Engineer: The target is an iron-containing alcohol dehydrogenase from an uncultured Duncaniella species, possibly just one domain of it.

Its sequence is: FQCHMIEHAVGAYTDCNHGQGLAVIHPALYRHYLPEGAPKLARMAREVWGVHDNDDLRAANIGIDLLEDFIQEIGMPTRWSQMGITDEKVLRDSADTCVLTPGCCKKFTRDEIFDILKGQL

The 64-residue minibinder starts as: MIKKFKDLSLEEQKKRAASVGFRILGLSEDDFKDFLKLNPGLASSLSDEEIEEYRKKKDDFSDL

This is the structural model for those sequences.
Amino acid sequence: FQCHMIEHAVGAYTDCNHGQGLAVIHPALYRHYLPEGAPKLARMAREVWGVHDNDDLRAANIGIDLLEDFIQEIGMPTRWSQMGITDEKVLRDSADTCVLTPGCCKKFTRDEIFDILKGQL
Amino acid sequence: MIKKFKDLSLEEQKKRAASVGFRILGLSEDDFKDFLKLNPGLASSLSDEEIEEYRKKKDDFSDL
Repeated sequence: FQCHMIEHAVGAYTDCNHGQGLAVIHPALYRHYLPEGAPKLARMAREVWGVHDNDDLRAANIGIDLLEDFIQEIGMPTRWSQMGITDEKVLRDSADTCVLTPGCCKKFTRDEIFDILKGQL
Repeated sequence: MIKKFKDLSLEEQKKRAASVGFRILGLSEDDFKDFLKLNPGLASSLSDEEIEEYRKKKDDFSDL
């Protein structure tokens, strides 16, 4: 699971809470899976959130927005700064050292992983 | 129209939290309990047995 491997690397550099790190990473990573991941993310949107949109890309975007809204509503972080993580270099190092998986919908490059992490500052 | 989490019934809240925690985020039981600590009313309403039951129903969105 690529998101878990990325969070493991961030946790190694920062000693941050694992669940909080996953909460920050997941919406951003899912957005970078689009459009390739749209069918699976649309299924998430329909099954978890009850989204009634037959267009997979629209449903996926709605589901990701709802996920992020849920994370904020229950008090979990959506930004690295909410966890006291502000150093872009730590995120670069995390992207450069994380275990790469084959990916479900696409394979992320190290630069894409850094962009995902940096975007949540 | 999709209701906000705070407007869901307690049972709907349990299902939503478990779906996000286990099906989407792929949390361990310990990380899920930590995830719930910010919502103490919800946390106190879930037994260890209910948490295990939800974990067993896990579907694999976490492999994204």

What is the site like?

Analyst: It is mostly helical. Target residues L22, Y30, M44, V48, W49, L67, F70, I74 and M76 offer a largely hydrophobic surface, alongside histidines H4 and H26 and charged K40, R43, E47 and E73. All structures and binding outcomes here are computed estimates, and none has been measured.

Engineer: Each round mutates the best design so far. What does D34E/N39Q/G41E do to the starting binder?

Analyst: It ranks about the same and is not kept. Binder Q39 still lies against target I74 but lacks the asparagine's hydrogen bond to its backbone, which suggests that bond is dispensable. Binder positions 34 and 41 make little or no contact.

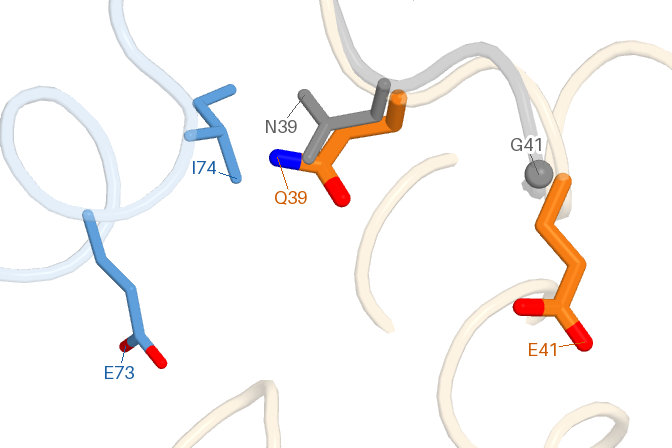
N39Q and G41E are shown with target E73 and I74, with old side chains gray, new ones orange and target residues blue. Dashes in these pictures mark polar contacts in a single prediction; a bond that most other predictions lack is treated as absent in the text.

Engineer: And K4R/F5D/F61W?

Analyst: That is predicted to bind worse, so it is dropped. Binder F5 rests on target F70, E73 and I74, whereas aspartate reaches only F70. Putting a charge by this greasy patch may outweigh what binder W61 adds: contact with target V48 and a hydrogen bond to E47.

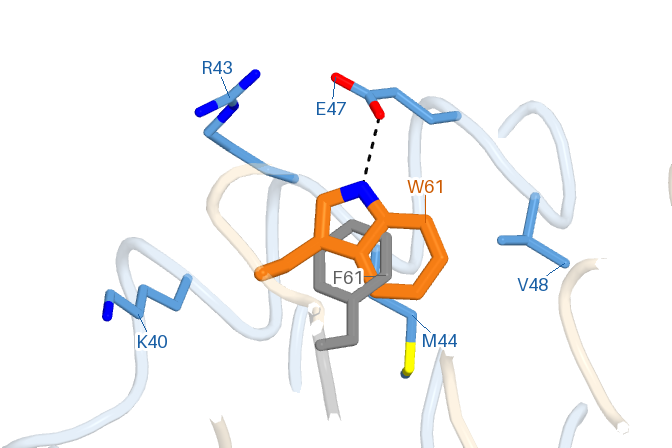
F61W is shown with target K40, R43, M44, E47 and V48.

Engineer: How does L25F/D31E fare?

Analyst: Its rank is essentially unchanged, and the starting design stays. The ring at binder 25, on the first helix, keeps leucine's contact with target H26 and adds L22, A23 and I71. Binder E31 meets target H18. These extra contacts bring no net predicted gain.

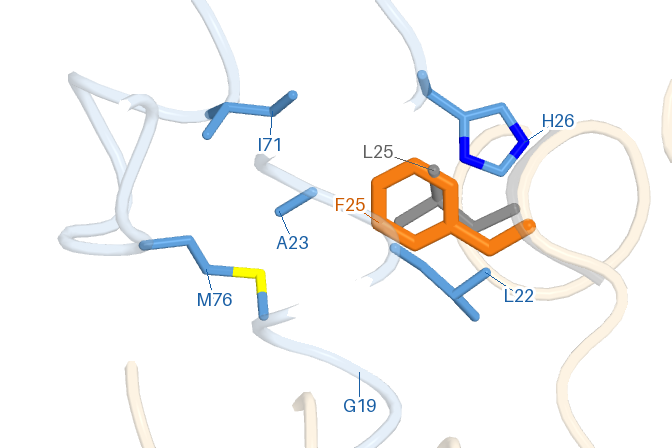
L25F is shown with target G19, L22, A23, H26, I71 and M76.

Engineer: What about S19D/E29F/N39F?

Analyst: It comes out ahead in the prediction and becomes the best design so far. Binder F39, in a loop, trades the hydrogen bond to target I74 for packing against both F70 and I74. An aromatic ring suits that nonpolar pair and plausibly explains the gain, though it is not tested alone. Binder D19 touches target V48 as serine did, and binder F29 makes no lasting contact.

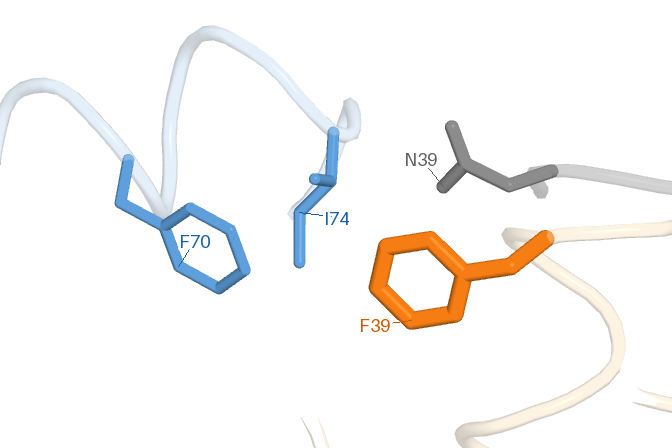
N39F is shown with target F70 and I74.

Engineer: What happens with L25Q/F35V/L64Q?

Analyst: This is a poorer predicted binder and is discarded. The binder's terminal L64 sits among target Y30, Y33, K40 and L41, but glutamine leaves them for F1. Binder Q25 loses target L22, and the smaller V35 loses target I74 while gaining G19. Reduced hydrophobic burial is the likely cost.

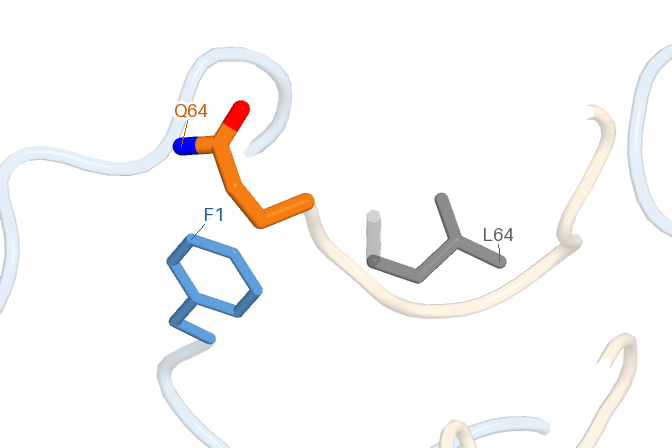
L64Q is shown with target F1, with the old binder laid onto the new pose.

Engineer: And L25F/Y54A?

Analyst: The prediction is level, so neither is kept. Binder F25 again extends to target A23 and I71 without lifting the rank. Position 54, on the binder's fourth helix, has no steady contact either way.

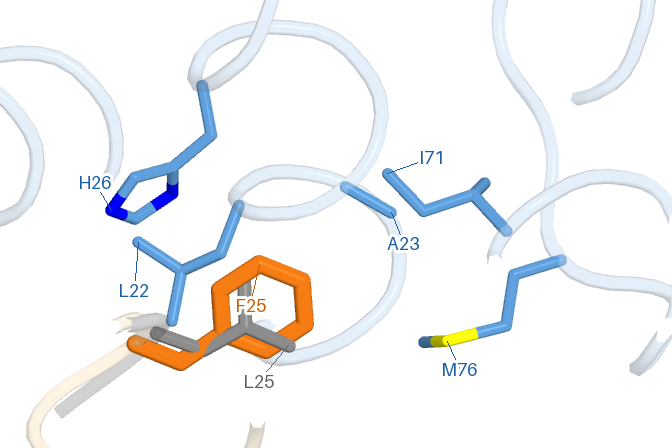
L25F is shown with target L22, A23, H26, I71 and M76.

Engineer: What does L25F/L27F/D34E/A43E give?

Analyst: It outperforms the best design so far in silico, and all four mutations carry forward. Binder L27, in the loop after the first helix, only grazes target G19 and L22, while phenylalanine settles onto them. Glycine has no side chain, which leaves room for a ring. Since L25F made no difference earlier and binder E34 and E43 lack steady contacts, I infer that F27 helps, perhaps together with F25.

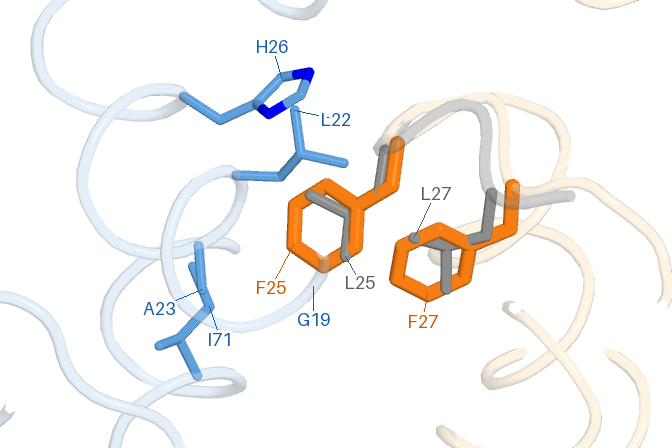
L25F and L27F are shown with target G19, L22, A23, H26 and I71.

Engineer: How about M1G/D60S?

Analyst: It ranks better and is now the best design so far. Binder D60 only brushes target K40 and R43, and neither new residue holds a contact, so the contacts do not explain the gain.

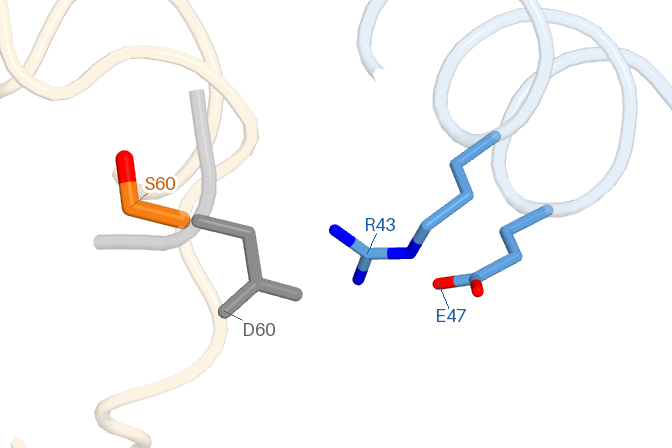
D60S is shown with target R43 and E47.

Engineer: What comes of F25A/G26Y/D59W?

Analyst: It is predicted to bind far worse and is rejected. The pose shifts, and none of the new residues stays on the target. Binder 25 loses its packing on target A23, H26, L67 and I71 and its backbone hydrogen bond to H4, while binder 59 loses a salt bridge to target R43. Replacing a flexible glycine could also strain the binder's loop.

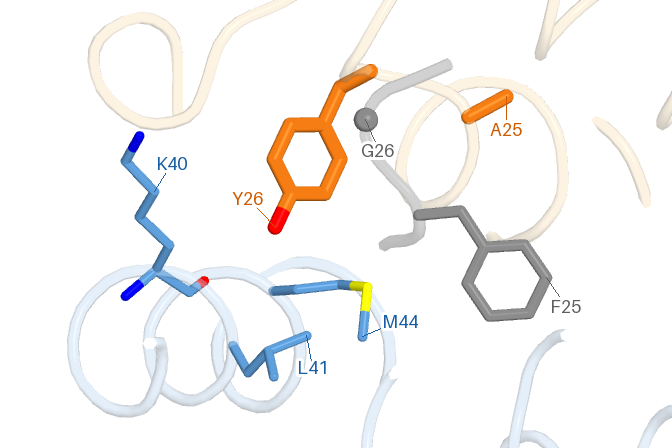
F25A and G26Y are shown with target K40, L41 and M44, with the old binder laid onto the new pose.

Engineer: And R23M/F25L?

Analyst: That ranks worse, so it is set aside. Binder M23 touches target V48 but cannot make arginine's salt bridge to E47. Binder L25 retains target H26 and gives up A23, L67 and I71. Leucine and phenylalanine ranked alike earlier, which points toward the salt bridge, although the ring may matter more beside binder F27.

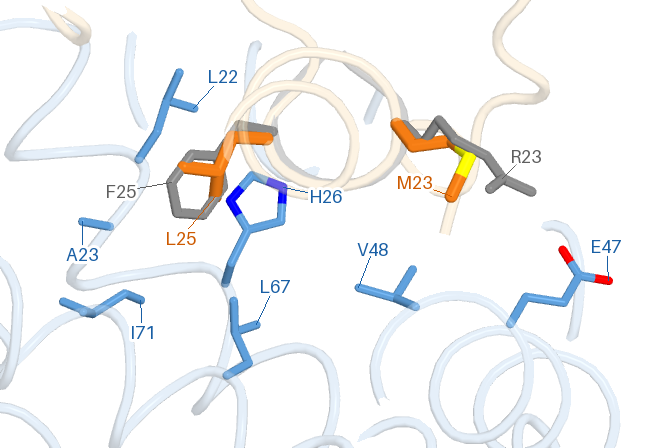
F25L and R23M are shown with target L22, A23, H26, E47, V48, L67 and I71.

Engineer: Where does I2V/K6R/F25H/L38F land?

Analyst: It comes out behind in the prediction and is not adopted. Binder H25 hydrogen-bonds to target H26 but loses L67 and I71, and binder I24 loses its backbone bond to target H26. A polar ring may suit this partly greasy spot less well. Binder F38 also trades target I74 for Q20 and G75, while binder V2 and R6 preserve the old contacts.

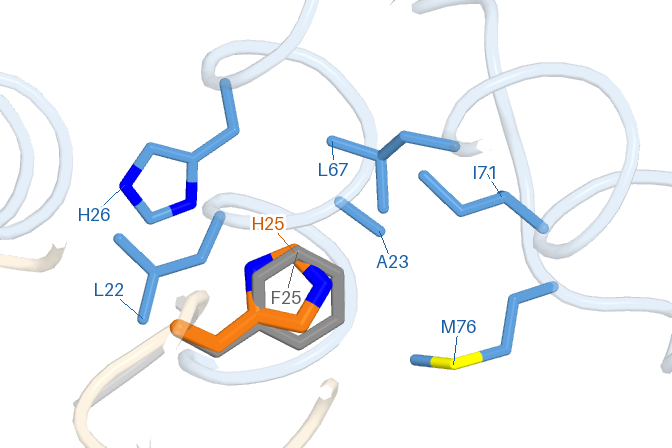
F25H is shown with target L22, A23, H26, L67, I71 and M76.

Engineer: What about L46M/K58A?

Analyst: The ranking hardly moves, and the design stays as it is. Neither of these binder loop positions engages the target, before or after.

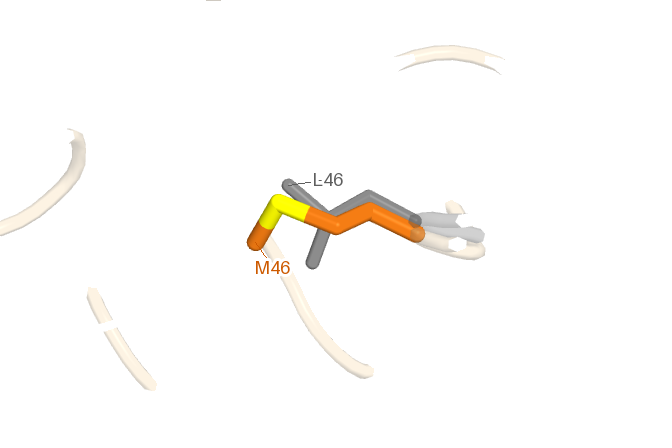
L46M is shown, with no target residue close enough to be drawn.

Engineer: How does I2W/F25A/F35M/L64Y do?

Analyst: It underperforms by a wide margin in silico and is dropped. Binder A25 keeps only its backbone bond to target H4, and binder M35 loses phenylalanine's hold on target I74 and M76. Binder Y64 gains target C105 but loses L29 and a backbone bond with Q2. Removing two packed rings probably costs more than binder W2 gains by reaching target W49.

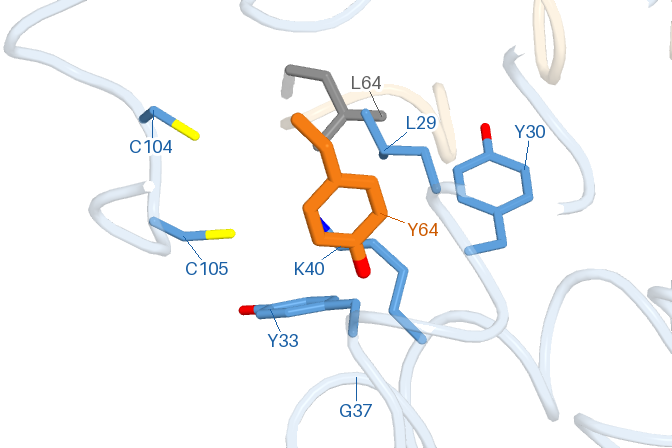
L64Y is shown with target L29, Y30, Y33, K40 and C105.

Engineer: And D31E/E52R?

Analyst: It ties in the prediction and is not carried forward. The longer glutamate at binder 31 hydrogen-bonds to target H18, which aspartate only skims, and binder 52 has no steady contact. Such a bond may do little more than replace one with water.

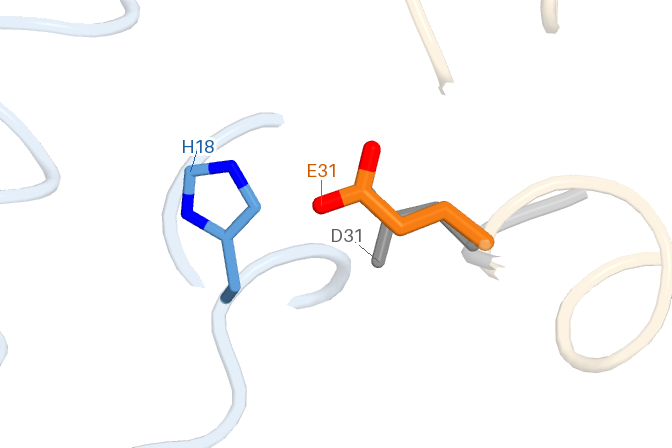
D31E is shown with target H18.

Engineer: What is the result for R16S/I24A/S60A/F61E?

Analyst: It ranks far worse and is discarded. No reliable pose emerges, so only the old contacts can be read. Binder I24 nestles among target H26, Y30, M44, V48 and L67. Binder R16 lies on target W49 and F70 and hydrogen-bonds to the V48 backbone, and binder F61 covers target R43 and M44. Shrinking the first two and charging the third probably removes too much packing at once.

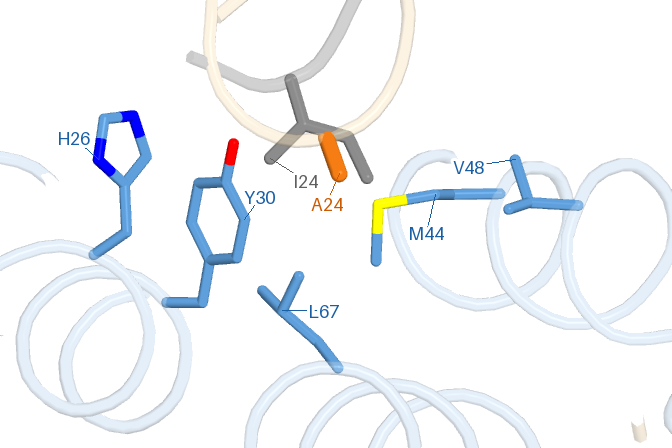
I24A is shown with target H26, Y30, M44, V48 and L67.

Engineer: What about F35I/L38D?

Analyst: This pair is predicted to bind worse and is left out. From the binder's second helix, F35 and L38 both press on target I74 and M76. Isoleucine scarcely reaches M76 and aspartate loses contact, suggesting that this patch needs nonpolar side chains with enough reach.

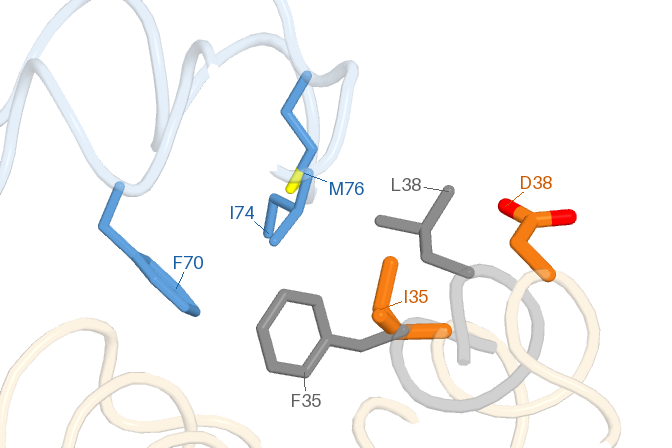
F35I and L38D are shown with target F70, I74 and M76.

Engineer: And R16K/F25W/L38F/F61W?

Analyst: It is a poorer predicted binder, so none is kept. Binder K16 preserves arginine's contacts, and F38 again leaves target I74. Binder W61 spreads onto target K40, E47 and V48. Binder W25 gains target M76 and a hydrogen bond to H26 but loses L67, while binder I24 loses both L67 and its own bond to H26. The larger ring may be displacing its neighbor.

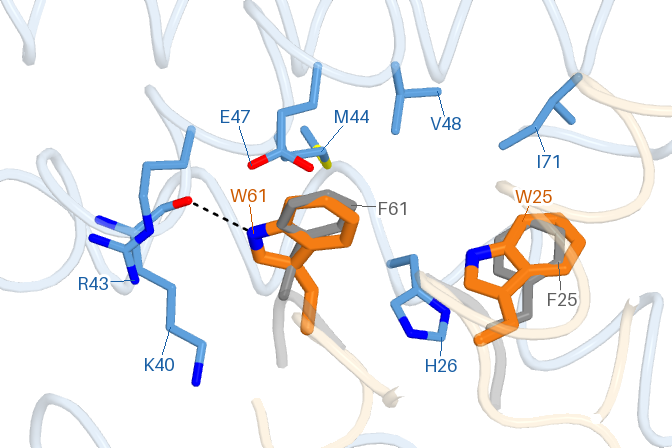
F25W and F61W are shown with target H26, K40, R43, M44, E47, V48 and I71.

Engineer: How does D31E/S44K/Y54A compare?

Analyst: It ranks about even and is not retained. Binder E31 again hydrogen-bonds to target H18 without a net predicted benefit, and binder 44 and 54 stay off the interface.

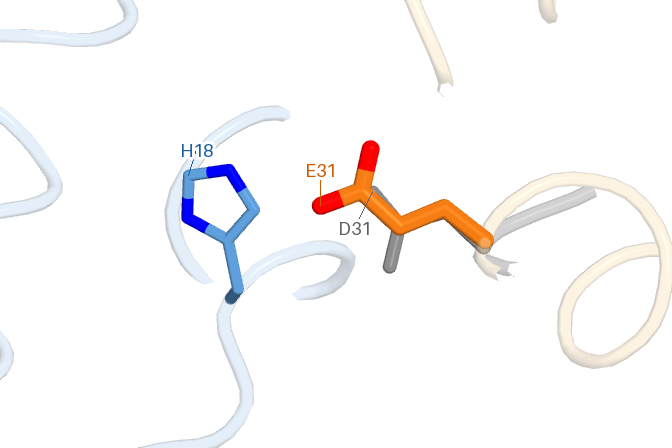
D31E is shown with target H18.

Engineer: And F22I/D31E?

Analyst: The prediction shows no real change, so the best design so far stands. Here binder E31 only grazes target H18, so its hydrogen bond is not consistent. Binder 22 has no steady contact with either side chain.

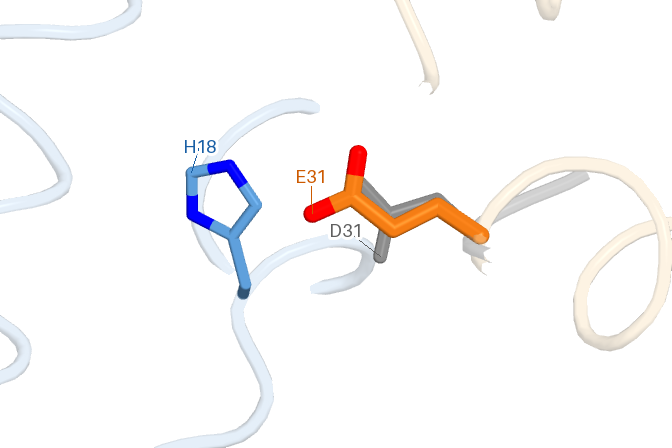
D31E is shown beside target H18.

Engineer: Which design is best overall?

Analyst: The one from round eight, which carries M1G/S19D/L25F/L27F/E29F/D34E/N39F/A43E/D60S. It ranks far better than the start, and its predicted interface is confident.

Its sequence is: GIKKFKDLSLEEQKKRAADVGFRIFGFSFDDFKEFLKLFPGLESSLSDEEIEEYRKKKDSFSDL

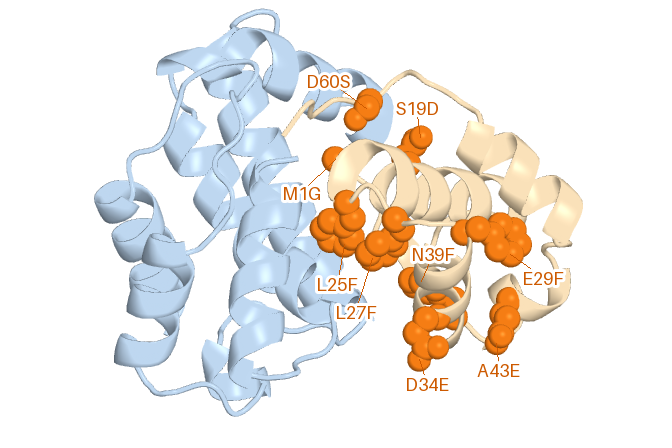
The final complex is shown with the target pale blue, the binder pale orange and side chains that differ from the start as orange spheres.

Engineer: So what does this target want from a binder?

Analyst: The predictions favor broad, well-fitted hydrophobic coverage, though grouped mutations make each position's role an inference. At the center, binder I24 fills the space among target Y30, M44, V48 and L67, with F25 against target A23, H26 and I71. Their backbones hydrogen-bond to target H26 and H4, respectively. Phenylalanine at binder 27 covers target G19 and L22. Binder F5, V20, F35, L38 and F39 share the target's W49, F70, I74 and M76 surface, and binder F61 and L64 cover target M44 and the Y30 and Y33 pair.

The modelled interface also pairs binder R23, D59 and D63 with target E47, R43 and K40, and lays a long basic side chain at binder 16 across target W49 and F70.

The predictions argue against shrinking the packed residues or making them polar, especially alanine at binder 24 or 25 and aspartate at 5 or 38. Extra bulk is no sure gain either, since designs with tryptophan at binder 25 or 61, or phenylalanine at 38, all rank worse. An added hydrogen bond to target H18 earns nothing in the prediction, so close nonpolar packing comes first.